# Designing an antibody Fv against a DUF6898 protein

The target is a DUF6898 domain-containing protein from Caenispirillum, possibly a single domain of it.

Target sequence: MAARQPGDVLFEITYQGNVARCSAIDVATNTEVSIVAPATYSRFTLQQNALRKLNRALEAKGQGGR

Starting Fv: VH: QVQLQESGPGLVKPSETLSLTCTVSGGSISSSKYRWGWIRQPPGKGLEWIGSINYIGNTNYNPSLKSRVTISVDTSKNQFSLKMNSMTAADTAVYYCARQDRIRDKDTGNVVGFYFAYWGQGTLVTVSS VL: QSALTQPPSVSGAPGQRVAISCTGSSANIGADKPFHWYQQLPRTAPKLLIYGNSHRPSGVPDRFSGSQSGTSASLVITGLQPEDEADYFCQSYDTSLRANVFGTGTKVTVL

The site spans strand residues V9 to T14, I25 and N30 to E32, loop residues including Q5, D8, V27 and A28, and helical R43 and Q47. All structures and binding outcomes here are model predictions, not measurements.

Binder residues are marked HC (heavy chain) or LC (light chain) and numbered sequentially along each chain; unmarked residues belong to the target. Each variant is compared with the baseline, the best design so far.

## 1. HC Y55F

Problem: What does HC Y55F do in CDR-H2?

Solution: Computed binding goes down sharply. The tyrosine hydrogen-bonds to the backbone of I13, whereas the variant cannot be placed reliably. A ring without its hydroxyl may take up room while offering no polar bond in return.

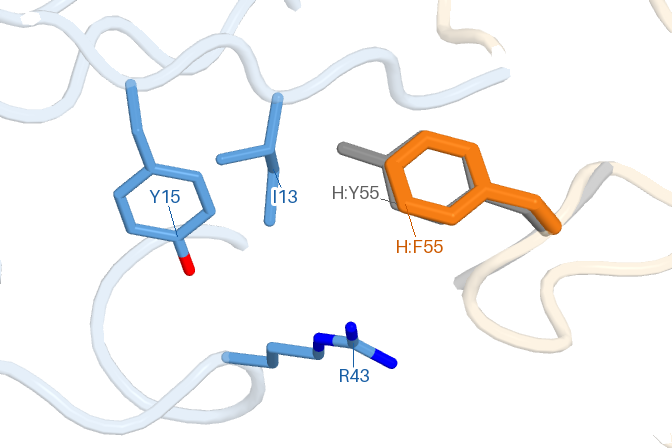
HC Y55F is laid onto the baseline pose near I13, Y15 and R43, with the old side chain gray, the new one orange and target residues blue. Here and below, any dashes link polar atoms that lie close in one sampled model; the text goes by what most predictions agree on, which may be fewer bonds.

## 2. HC R102Y

Problem: How does HC R102Y, in CDR-H3, fare?

Solution: It is predicted to be strongly deleterious. The arginine forms a salt bridge with E12, which neutral tyrosine cannot reproduce. That probably explains why no dependable pose emerges.

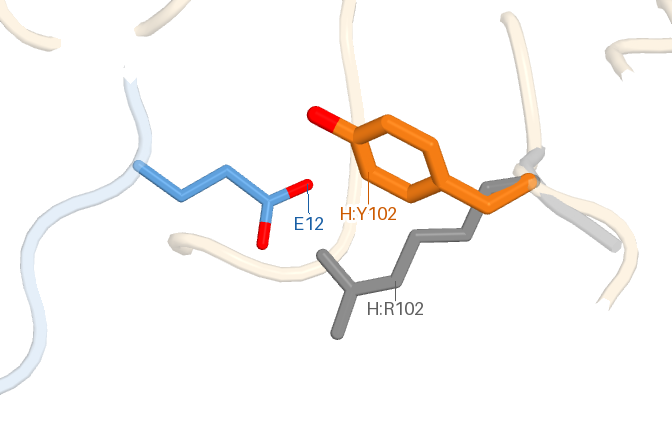
HC R102Y is overlaid on the baseline pose beside E12.

## 3. LC R98S

Problem: What follows from LC R98S in CDR-L3?

Solution: The predicted effect is very negative. The arginine rests against Q5 and pairs with acidic D8. Serine likely lacks the reach and charge for these roles, and the binding mode becomes uncertain.

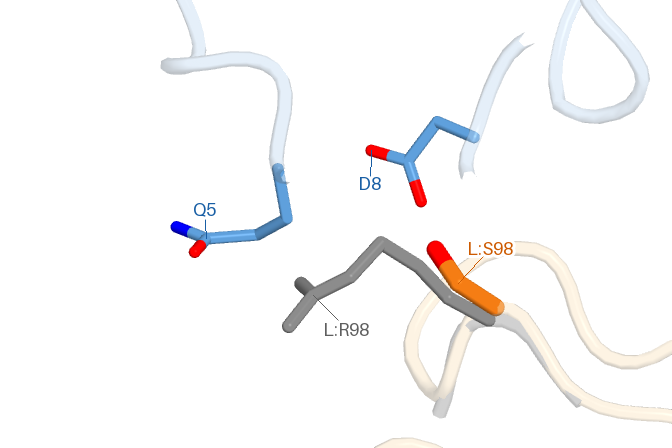
LC R98S is overlaid on the baseline pose with Q5 and D8.

## 4. HC N110F

Problem: How does CDR-H3 respond to HC N110F?

Solution: The variant is predicted to bind much more weakly. The asparagine hydrogen-bonds to the N30 backbone and lies against E32. Phenylalanine yields no trustworthy pose, plausibly because a nonpolar ring suits neither partner.

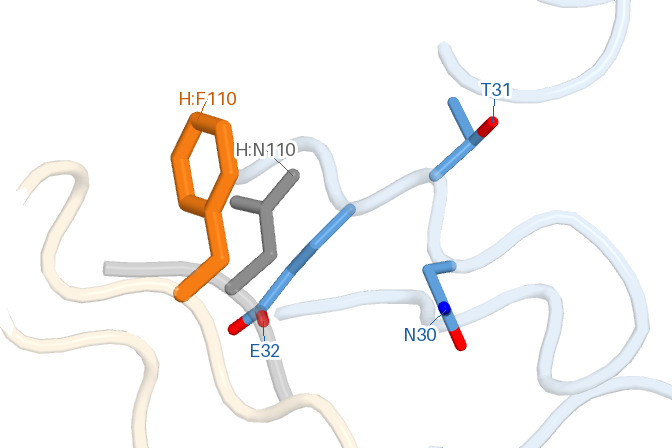
HC N110F is overlaid on the baseline pose near N30, T31 and E32.

## 5. HC R104H

Problem: What is the effect of HC R104H in CDR-H3?

Solution: Computed binding goes down steeply. The arginine forms salt bridges with E12 and E32. Histidine, shorter and mostly uncharged, presumably cannot replace them, and the complex is left unresolved.

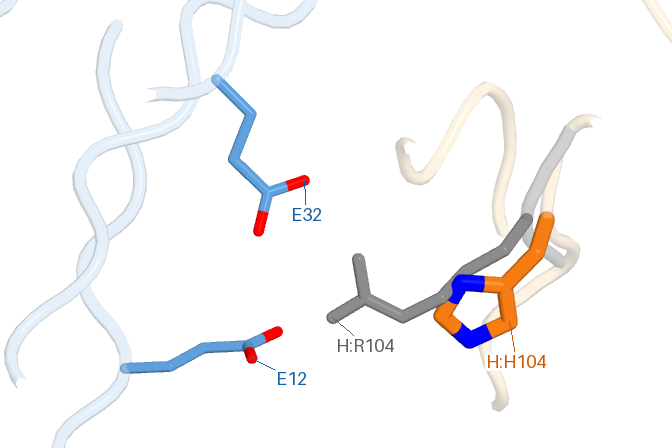
HC R104H is overlaid on the baseline pose with E12 and E32.

## 6. HC T59I

Problem: What does HC T59I do in CDR-H2?

Solution: It is predicted to be beneficial and becomes the baseline. Threonine and isoleucine both only graze G7, while framework residue HC K66 loses its hydrogen bond to the P6 backbone. These contacts do not explain the gain.

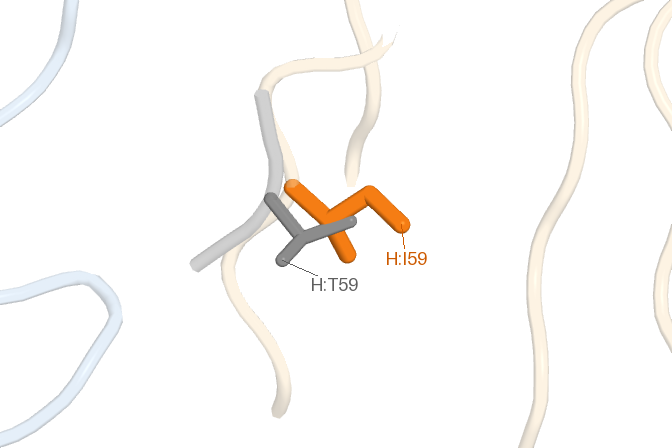
HC T59I is shown with no target residue close enough to draw.

## 7. LC T95Y

Problem: How does LC T95Y, in CDR-L3, compare?

Solution: The predicted effect is strongly negative. The threonine sits against A28, but the variant has no reliable pose. The much larger tyrosine may crowd this target loop.

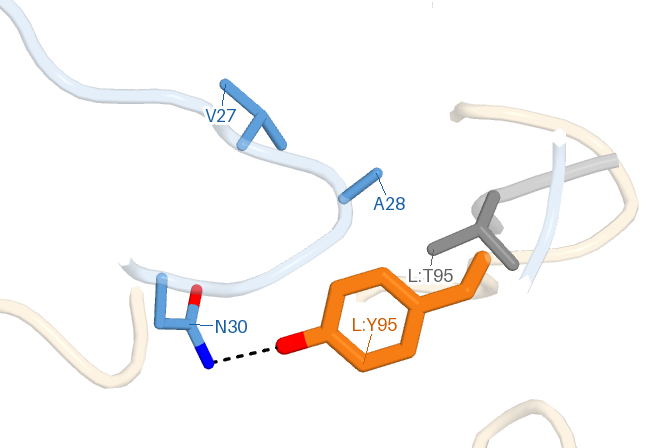
LC T95Y is shown with V27, A28 and N30.

## 8. HC Y55G

Problem: What follows from HC Y55G in CDR-H2?

Solution: The variant is predicted to bind much more tightly, so the baseline is now HC T59I/Y55G. The tyrosine's hydrogen bond to the I13 backbone goes, and glycine merely brushes R43. However, HC S32 in CDR-H1 now bonds to that backbone and touches E12. Removing the ring may let the serine approach, whereas phenylalanine drops the hydroxyl without freeing much space.

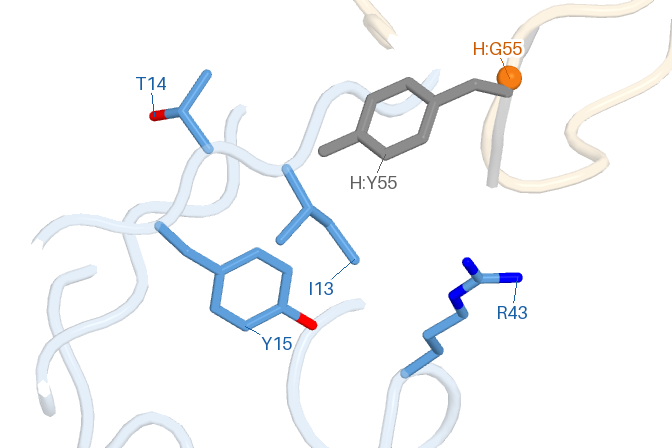
HC Y55G is shown with I13, T14, Y15 and R43.

## 9. HC N54A

Problem: How does CDR-H2 respond to HC N54A?

Solution: Computed binding goes down by a wide margin. The asparagine hydrogen-bonds to the F11 backbone, while alanine only skims E12. The pose shifts, HC S32 loses E12 and I13, and HC I56 loses E12. The amide appears to align its neighbours along the target strand.

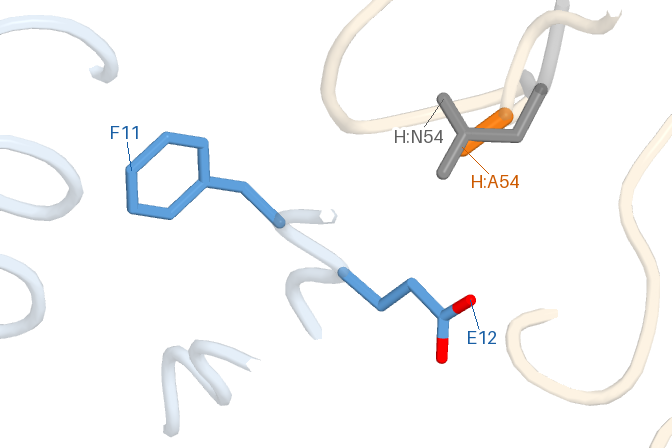
HC N54A is shown with F11 and E12.

## 10. HC I56S

Problem: What is the effect of HC I56S in CDR-H2?

Solution: It is predicted to be highly deleterious. Isoleucine nestles against F11, E12, I13 and R43; serine keeps only the main-chain hydrogen bond to R43. HC S32 loses its bond to I13, and HC N110 releases N30 and E32. A new HC R102 salt bridge to E32 and a main-chain bond from HC V112 to N30 do not compensate, suggesting that hydrophobic bulk matters here.

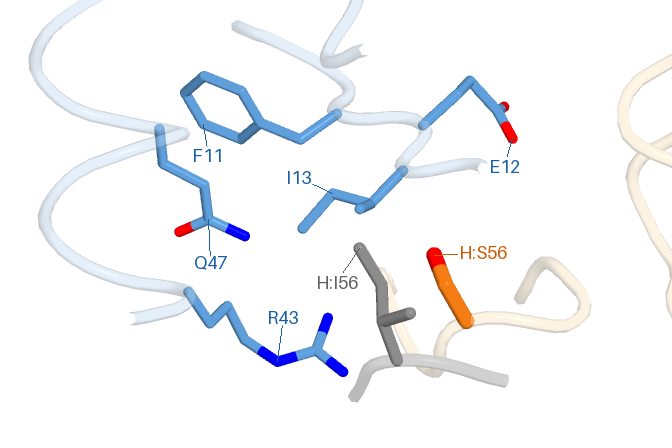
HC I56S is shown with F11, E12, I13, R43 and Q47.

## 11. HC R35W

Problem: How does HC R35W, in CDR-H1, fare?

Solution: The variant is predicted to bind far more weakly. The arginine lies against L10, whereas tryptophan gives no credible pose. Although leucine is hydrophobic, the space beside it may fit a flexible chain better than a broad, rigid ring.

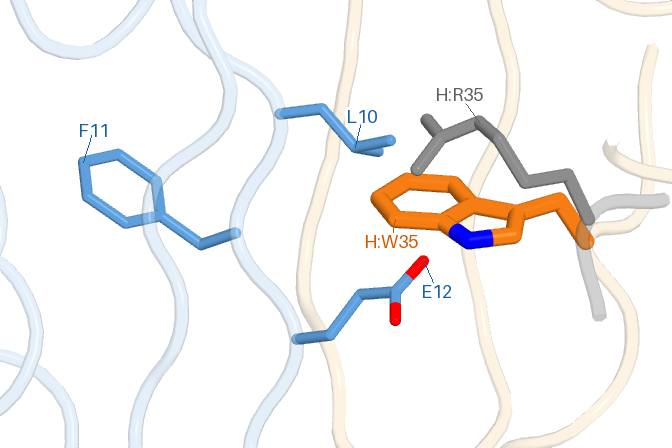
HC R35W is shown with L10, F11 and E12.

## 12. LC R98F

Problem: What does LC R98F do in CDR-L3?

Solution: Computed binding goes down heavily. The baseline arginine touches Q5 and forms a salt bridge with D8, but the variant's placement is uncertain. With small serine and bulky phenylalanine both faring poorly, positive charge is the likely requirement.

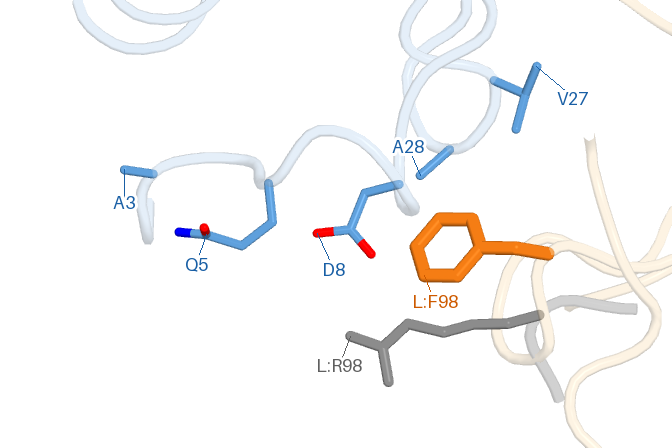
LC R98F is shown with A3, Q5, D8, V27 and A28.

## 13. HC G109Y

Problem: What follows from HC G109Y in CDR-H3?

Solution: The predicted effect is large and negative. Glycine lightly touches E32, and tyrosine finds no lasting partner. HC N110, HC V112 and LC D32 all lose contact with N30, so the loop may need glycine's small size or flexibility to sit properly.

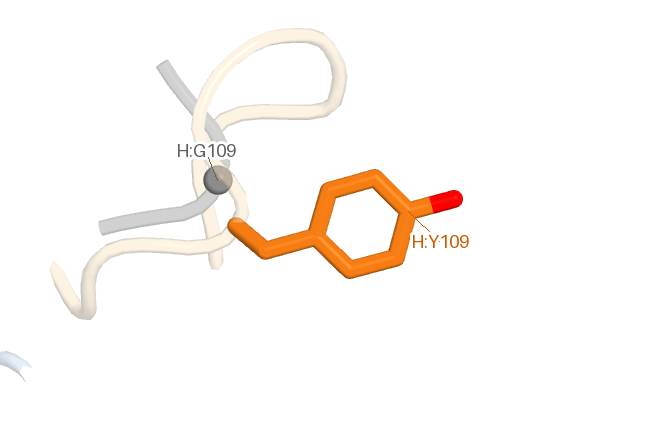
HC G109Y is shown with the baseline laid onto the new pose and no target residue close enough to draw.

## 14. LC Y93V

Problem: How does CDR-L3 respond to LC Y93V?

Solution: The substitution is predicted to be severely deleterious. Tyrosine leans on V27, while valine leaves the pose in doubt. It is hydrophobic but may be too short to reach.

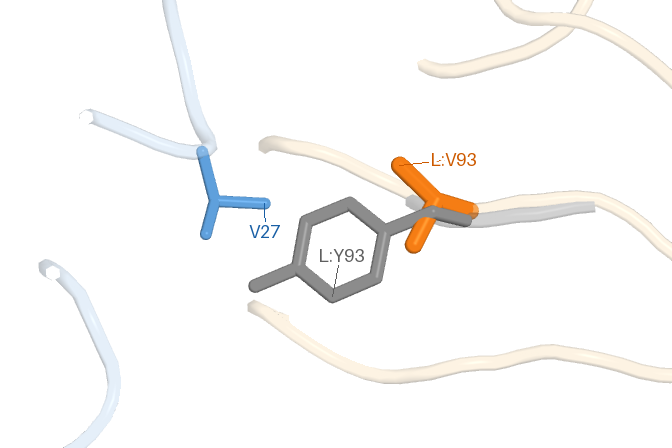
LC Y93V is overlaid on the baseline pose beside V27.

## 15. HC R104S

Problem: What is the effect of HC R104S in CDR-H3?

Solution: Computed binding goes down greatly. In this baseline the arginine forms a salt bridge with E32. The variant adopts a different pose, with serine just grazing L10. Together with the histidine result, this points to a need for a long, positively charged side chain.

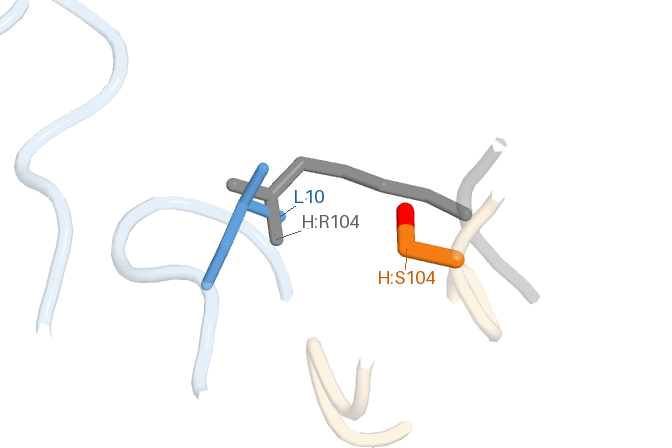
HC R104S is shown near L10, with the baseline laid onto the new pose.

## 16. LC Y93H

Problem: How does LC Y93H, in CDR-L3, compare?

Solution: It is predicted to bind much more weakly. Tyrosine covers V27, but histidine, like valine, produces no convincing pose. The contact seems to need a large ring, and histidine's is smaller and more polar.

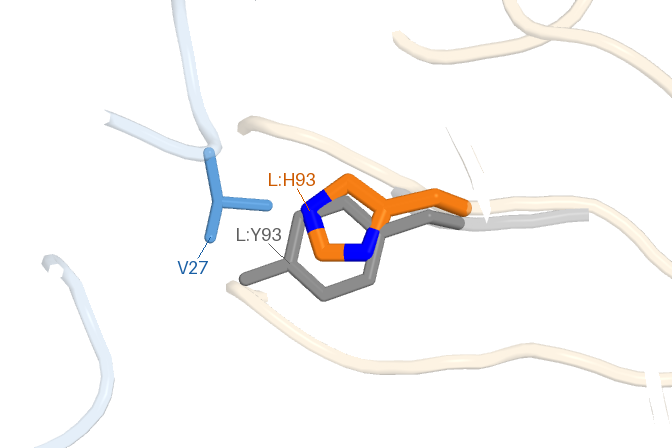
LC Y93H is overlaid on the baseline pose beside V27.

## What this target wants

The best design is HC T59I/Y55G, predicted to bind far more tightly than the starting Fv, with a confidently modelled interface.

Final sequence: VH: QVQLQESGPGLVKPSETLSLTCTVSGGSISSSKYRWGWIRQPPGKGLEWIGSINGIGNINYNPSLKSRVTISVDTSKNQFSLKMNSMTAADTAVYYCARQDRIRDKDTGNVVGFYFAYWGQGTLVTVSS VL: QSALTQPPSVSGAPGQRVAISCTGSSANIGADKPFHWYQQLPRTAPKLLIYGNSHRPSGVPDRFSGSQSGTSASLVITGLQPEDEADYFCQSYDTSLRANVFGTGTKVTVL

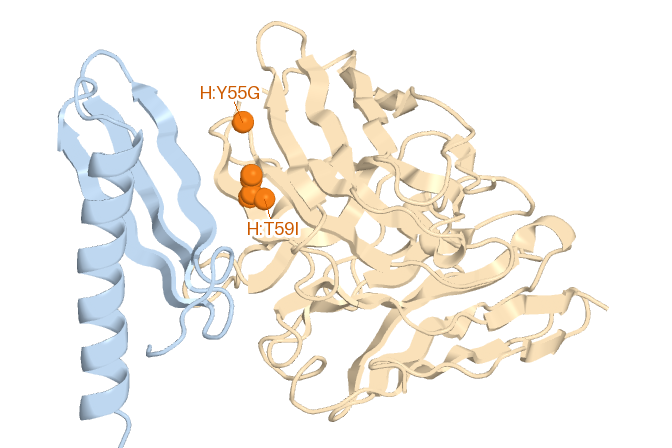
The final complex shows the target in pale blue, the binder in pale orange and the side chains that differ from the start as orange spheres.

The predictions favor arginines facing the target's acids: HC R102 at E12, HC R104 at E32 and LC R98 at D8. They also favor small polar side chains bonding to its backbone: HC N54 at F11, HC N110 at N30 and HC S32 at I13, the last appearing once HC 55 is glycine.

Close packing is favored from hydrophobic HC I56 around F11 and I13, aromatic LC Y93 at V27 and flexible HC R35 at L10. HC I59 helps for reasons that remain unclear.

The predictions argue against removing those charges and amides, shrinking HC I56 or LC Y93, and placing bulky rings at HC 35, HC 55, HC 109 or LC 95.